# Nanobody variants against a Lactobacillaceae FeS cluster biogenesis domain-containing protein

The target was an FeS cluster biogenesis domain-containing protein from Lactobacillaceae: MKLTITDAALAQLKKVFPANSKLLLSFDDGVGPFSKVGVCSLDTSYDVIAVDKDAKVPDYDTKLSANSGDWYFKGYSKIYLDEDMKLDYKNNQVVLSGESGIMDSNIELKDLTKQSVE

The starting nanobody, numbered sequentially along its chain, was: EVQLVESGGGVVQPGRSLRLSCAASGFDSFFYKMHWVRQAPGKGLEWIGNIQSFGNTDYNPSLKSLVTISRDDSTNTLYLQMNSLRAEDTAIYYCAREDGISEDDAKYYWGKGTLVTVSS

This is the structural model for those sequences.
Amino acid sequence: MKLTITDAALAQLKKVFPANSKLLLSFDDGVGPFSKVGVCSLDTSYDVIAVDKDAKVPDYDTKLSANSGDWYFKGYSKIYLDEDMKLDYKNNQVVLSGESGIMDSNIELKDLTKQSVE
Amino acid sequence: EVQLVESGGGVVQPGRSLRLSCAASGFDSFFYKMHWVRQAPGKGLEWIGNIQSFGNTDYNPSLKSLVTISRDDSTNTLYLQMNSLRAEDTAIYYCAREDGISEDDAKYYWGKGTLVTVSS
Repeated sequence: MKLTITDAALAQLKKVFPANSKLLLSFDDGVGPFSKVGVCSLDTSYDVIAVDKDAKVPDYDTKLSANSGDWYFKGYSKIYLDEDMKLDYKNNQVVLSGESGIMDSNIELKDLTKQSVE
Repeated sequence: EVQLVESGGGVVQPGRSLRLSCAASGFDSFFYKMHWVRQAPGKGLEWIGNIQSFGNTDYNPSLKSLVTISRDDSTNTLYLQMNSLRAEDTAIYYCAREDGISEDDAKYYWGKGTLVTVSS
């Protein structure tokens, strides 16, 4: 699996994430298999998460090769990802796209490098 | 006008340490995987390791305990620290910028290299 990151997207990541960050691609399915009774909204989103380079994130057990370096994702979420993905920065939004088009037009960038639990 | 200029090479005695520098110009090295590679006389290229965006490093397992790669973003300069040098570390040392993803048709921009000779 590959992630191509444009210079514009990398510049945005550099602006919001600290040095010595481990980068994660997360899929968050708001509908989930546990869906709450009475909730039928299909709200899927992907997040880009930074954690401390030494943070223990055992669920993020699968490598995603990027031009910037190695990223990680949860292997069980692979069905929601493409083999070739692109991260771009357009109109002040981080956009994830795959082989069939846009996957998420506004990715949330979450800086969790100061999370002390683990 | 991507340029990579290695320096700090020379003749050193076995057991000593040496730090090589790679001055990058024409681009911001933060945005790229930057590699150190060496070529011993009569041998092929040997990958030493890289430093990635956000400062993470990856190393050749056979060299991991002997080398450290770092980057000073304010001077746009990479470093290769080598410890416990041995005669087999005699080589031309290059830094390289990787364009793209290394598992496919990545393109590389190479420096001119700096010679390290380990000799008693």

All structures and outcomes described here were predicted by a model, and none was measured experimentally.

(1) The first design carried I101->P in the binder's CDR3, where isoleucine had rested against target K2, S65, A66 and N67. Predicted affinity was higher, and this became the template. Proline still touched K2 and A66, and its backbone now hydrogen-bonded to S65 and the A66 backbone. Its ring probably held the loop in a shape suited to that target strand.

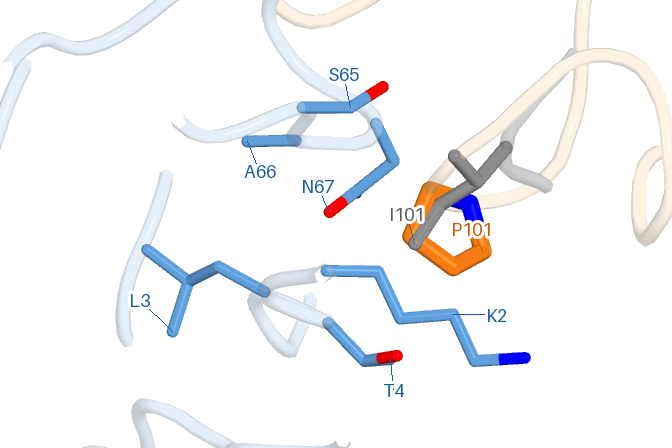
I101->P near target K2 and S65 to N67, with the old side chain gray, the new one orange and target residues blue. Dashes in these pictures mark polar contacts in a single prediction; the text counts only contacts that most of the models share.

(2) In CDR1, F31->M replaced a ring lying on target helix residues L10, A11 and K14. Predicted affinity was essentially unchanged, so the template stayed. Methionine gave up K14 but still covered L10 and A11, suggesting that a flexible hydrophobic chain could do much the same job.

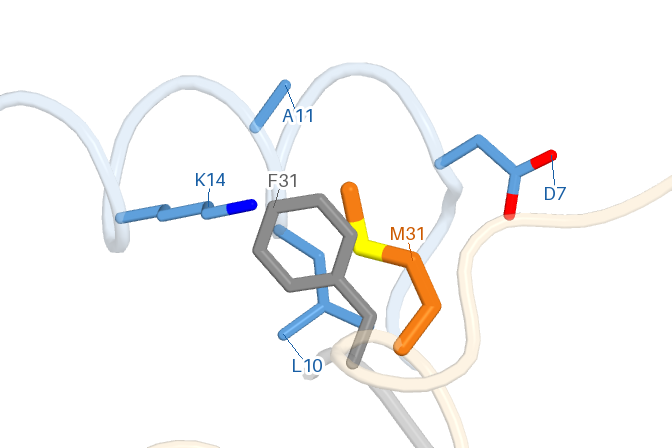
F31->M beside target L10, A11 and K14.

(3) F31->Y added a hydroxyl to that same helix-facing ring. The design was predicted to bind more tightly and became the template. Tyrosine contacted target D7, L10 and A11, perhaps offering a polar tip to the aspartate while keeping the hydrophobic patch covered.

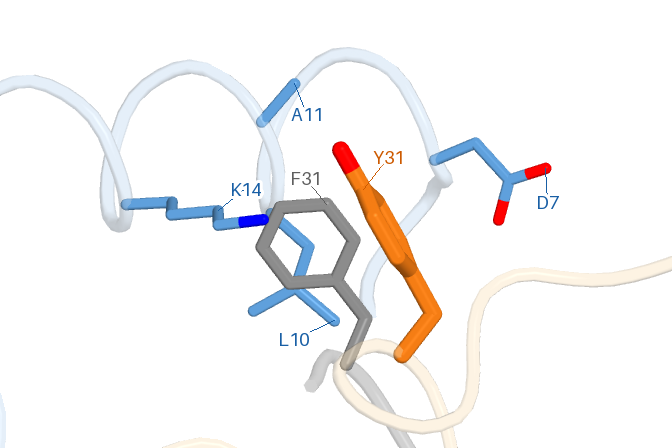
F31->Y with target D7, L10, A11 and K14.

(4) Y31->K put a positive charge where tyrosine had met target D7, L10 and A11. The predicted effect was strongly negative, and Y31 was retained. Lysine formed a salt bridge with D7 and touched L10 but lost A11, while binder K33 gained a bridge to target D70. These ion pairs apparently could not replace hydrophobic coverage of the helix.

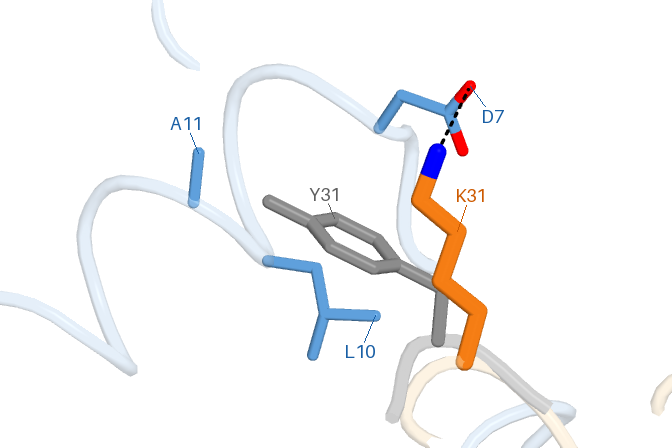
Y31->K beside target D7, L10 and A11.

(5) In CDR2, F54->H altered a residue nestled among target L13, K14, F17, S21 and L23, with a main-chain hydrogen bond to N20. Predicted affinity was far lower, and the mutation was dropped. The binder could not be placed reliably, leaving its new contacts unknown. A smaller, polar ring probably suited this largely hydrophobic pocket poorly.

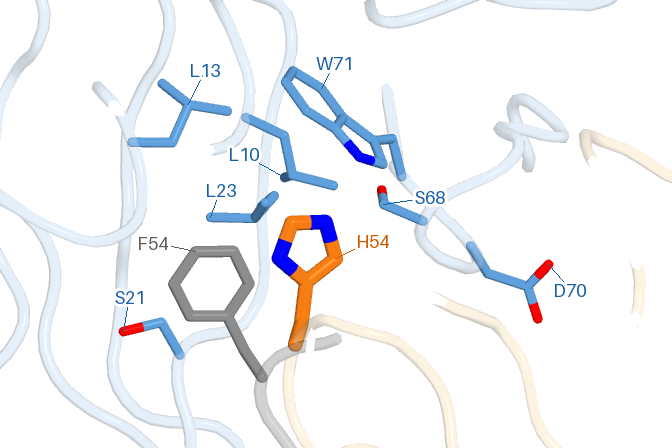
F54->H, with the variant overlaid on the template's pose, near target L13, S21 and L23.

(6) S102->H enlarged a CDR3 residue that had only grazed target K2 and S65. This design was predicted to bind more weakly and was set aside. Histidine lay against K2 and hydrogen-bonded to it, but binder D105 lost its salt bridge to K2, and P101 its backbone bond to target A66. The new contact seemed to displace more useful ones.

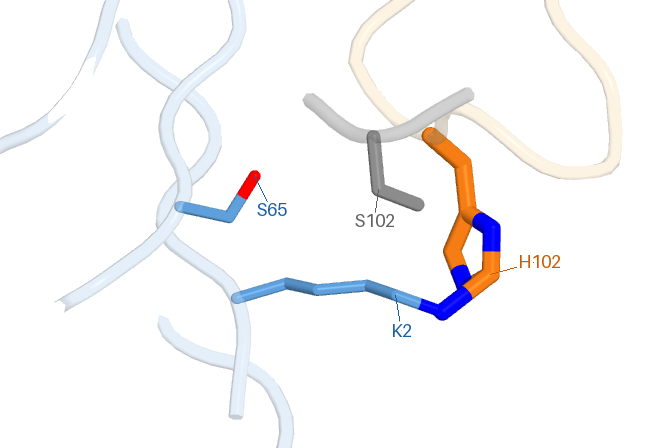
S102->H next to target K2 and S65.

(7) G100->L added a side chain where CDR3 had lightly brushed target A66 and N67. Predicted affinity was much lower, so glycine stayed. Leucine met N67, but binder P101 lost its contact with target K2 and its bond to S65, and Y31 left target D7. The loop may have needed glycine's small size or backbone freedom.

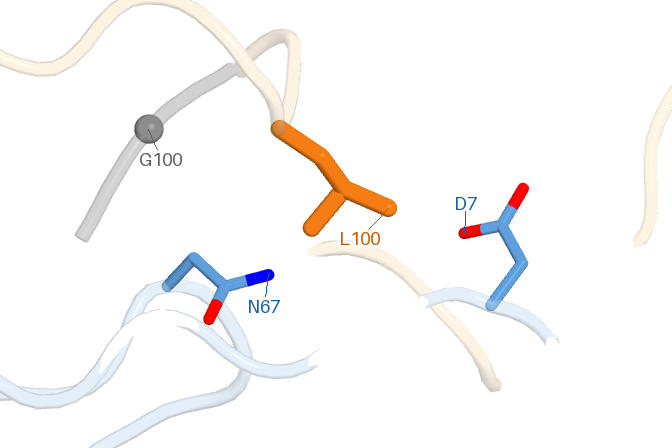
G100->L with target D7 and N67.

(8) D28->Q neutralized the CDR1 residue that had formed a salt bridge with target K14. The predicted effect was negative, and the template kept aspartate. Glutamine hardly engaged K14, consistent with the charge having supplied the attraction.

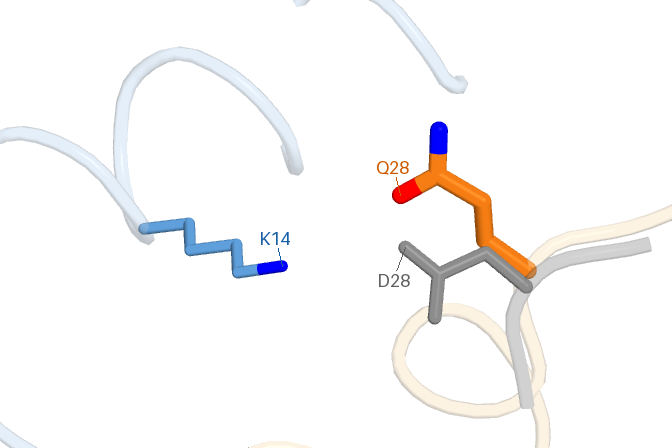
D28->Q near target K14.

(9) In CDR3, D105->Y exchanged the salt-bridge partner of target K2 for an aromatic residue. The design was predicted to bind far more weakly and was discarded. Tyrosine found no lasting contact, and binder P101 lost its backbone bonds to target S65 and A66. The ion pair had likely helped hold the loop against the strand.

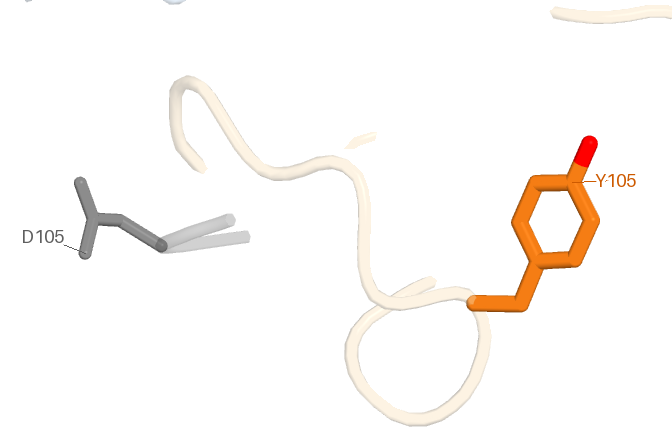
D105->Y, with the template overlaid on the new pose and no target residue near enough to draw.

(10) Q52->N shortened a CDR2 side chain that had lain on target G69 and hydrogen-bonded to the D70 backbone. The predicted effect was large and negative, so glutamine remained. Asparagine kept G69 but lost the hydrogen bond, presumably for lack of reach. Binder F54 also traded target L13 and F17 for L10 and S68, and D28 lost its bridge to target K14, suggesting a wider shift.

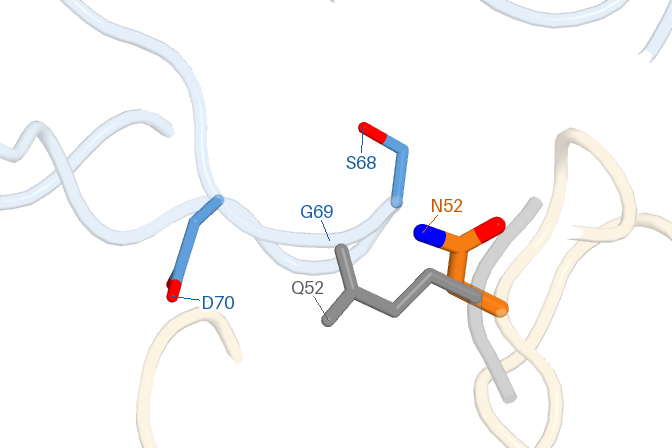
Q52->N beside target S68, G69 and D70.

(11) P101->L replaced the proline that had touched target K2 and bonded through its backbone to S65 and A66. Predicted affinity was far lower, and proline was kept. Leucine contacted target T4 instead, and binder D105 lost its bridge to K2. As with isoleucine, a larger hydrophobic side chain seemed to be worth less than proline's backbone constraint.

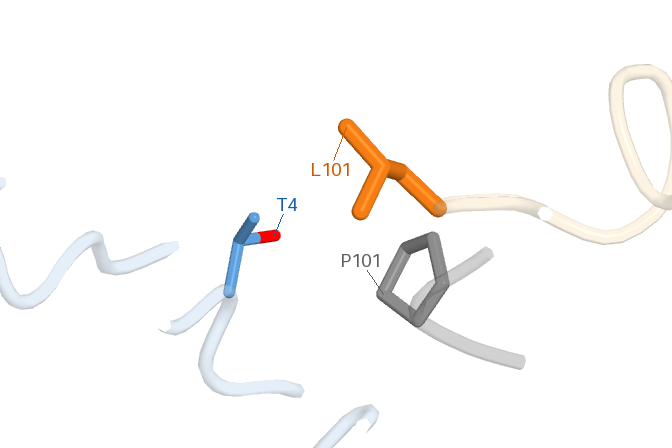
P101->L near target T4, with the template overlaid on the new pose.

(12) K33->Y changed a CDR1 lysine that had hydrogen-bonded to the target's A66 backbone and leaned on G69. This design was predicted to bind much more weakly and went no further. The model gave no trustworthy arrangement of the complex, so any explanation was tentative: a rigid ring may not have fitted where the slender lysine reached the backbone.

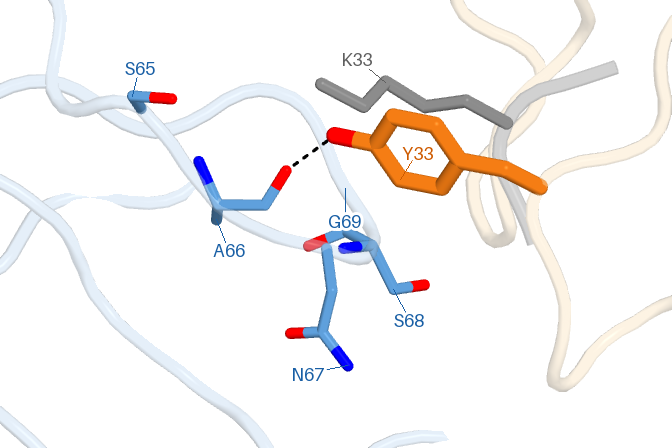
K33->Y alongside target S65 to G69.

(13) F30->Q put an amide in place of a CDR1 ring resting on target L10 and K14. Predicted affinity was lower, leaving the template unchanged. Glutamine hydrogen-bonded to K14 but lost L10. Among several gains and losses elsewhere, binder D28 gave up its salt bridge to K14. The added polar contacts apparently did not make up for these losses.

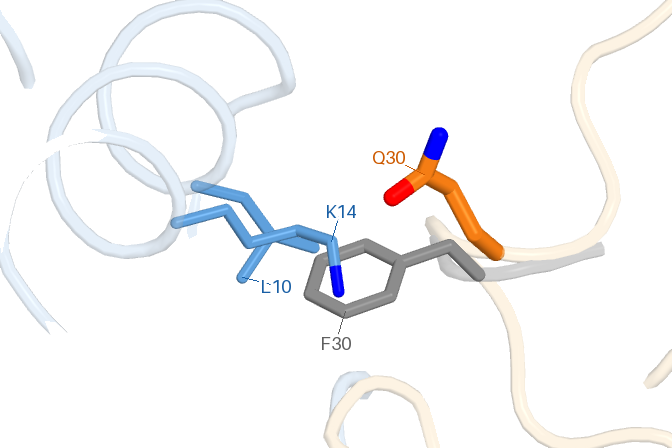
F30->Q beside target L10 and K14.

(14) S53->K lengthened a CDR2 serine that had sat against target S68, hydrogen-bonding to its backbone through both hydroxyl and main chain. The predicted effect was sharply negative, and serine was retained. No dependable binding geometry emerged. A long, charged side chain probably could not be accommodated where the backbones approached so closely.

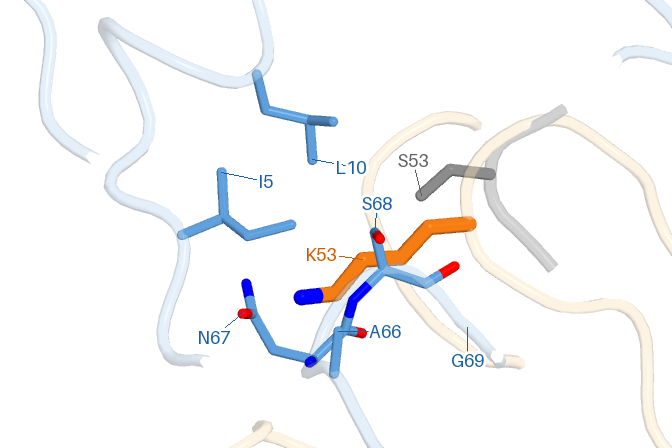
S53->K, with the variant overlaid on the template's pose, near target I5, L10 and S68.

(15) F30->W enlarged the ring lying on target L10 and K14. The design was predicted to bind more tightly and became the template. Tryptophan kept the same partners, while binder K33 gained contact with target N67. The broader ring plausibly covered the leucine and the lysine's aliphatic stem more fully, which also fitted the result with glutamine.

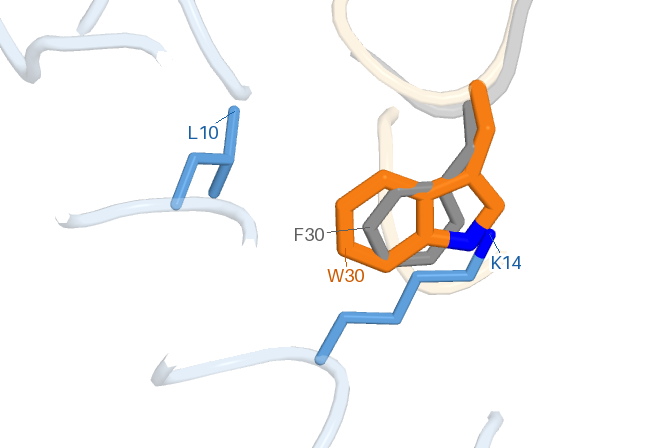
F30->W with target L10 and K14.

(16) Y31->H changed the tyrosine that, in this template, lay on target L10 and A11. Predicted affinity was much lower, so tyrosine stayed. Histidine hydrogen-bonded to target D7 and touched L10 but lost A11. Binder K33 also lost its hold on target A66 and N67. As with lysine at position 31, a polar link to D7 seemed a poor exchange for covering A11.

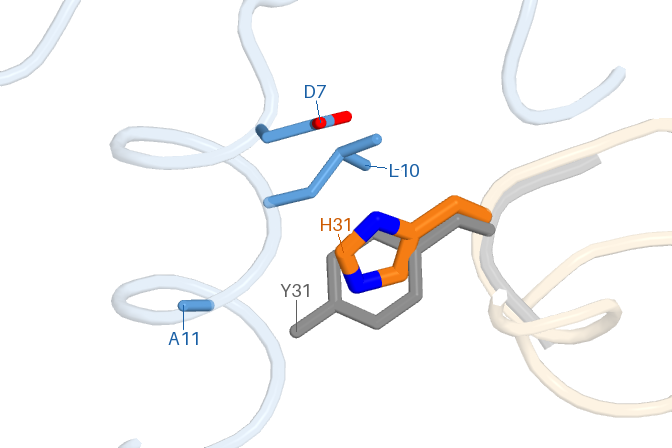
Y31->H beside target D7, L10 and A11.

The best of the series was design 15, combining F30->W, F31->Y and I101->P. Its interface was modelled with confidence, and its predicted affinity was far higher than that of the starting nanobody.

Its sequence was: EVQLVESGGGVVQPGRSLRLSCAASGFDSWYYKMHWVRQAPGKGLEWIGNIQSFGNTDYNPSLKSLVTISRDDSTNTLYLQMNSLRAEDTAIYYCAREDGPSEDDAKYYWGKGTLVTVSS

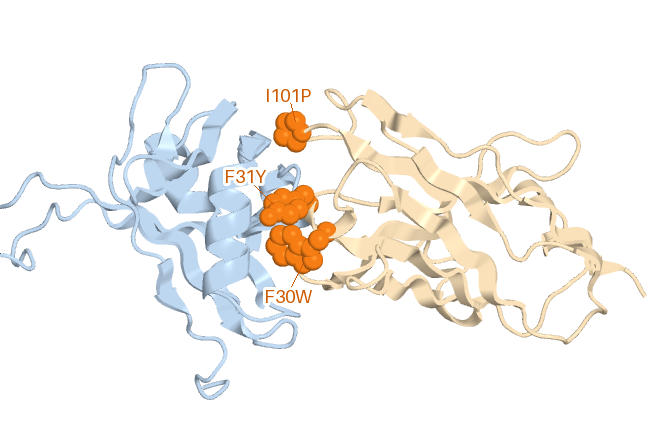
The whole final complex, with the target pale blue, the binder pale orange and the side chains of W30, Y31 and P101 as orange spheres.

Overall, the predictions favored hydrophobic coverage of the target helix and its neighboring pocket. Binder W30 lay over target L10 and K14, Y31 over L10 and A11, and F54 among L13, F17 and L23. Aromatic side chains did best, although methionine matched phenylalanine at position 31.

Along target S65 to D70, the preference was for hydrogen bonds, mostly to backbone. These called for reach at binder K33 and Q52, a small hydroxyl-bearing residue at S53, and proline at 101 flanked by the small G100 and S102. Acidic residues were favored opposite the target's lysines, D105 for K2 and D28 for K14, although the latter bridge did not appear in the final model.

The predictions argued against adding bulk at binder positions 33, 53, 100 and 102, shortening Q52, removing either acidic charge, or giving up hydrophobic contact at 30, 31 and 54 for a more polar side chain, even one that made a new hydrogen bond or salt bridge.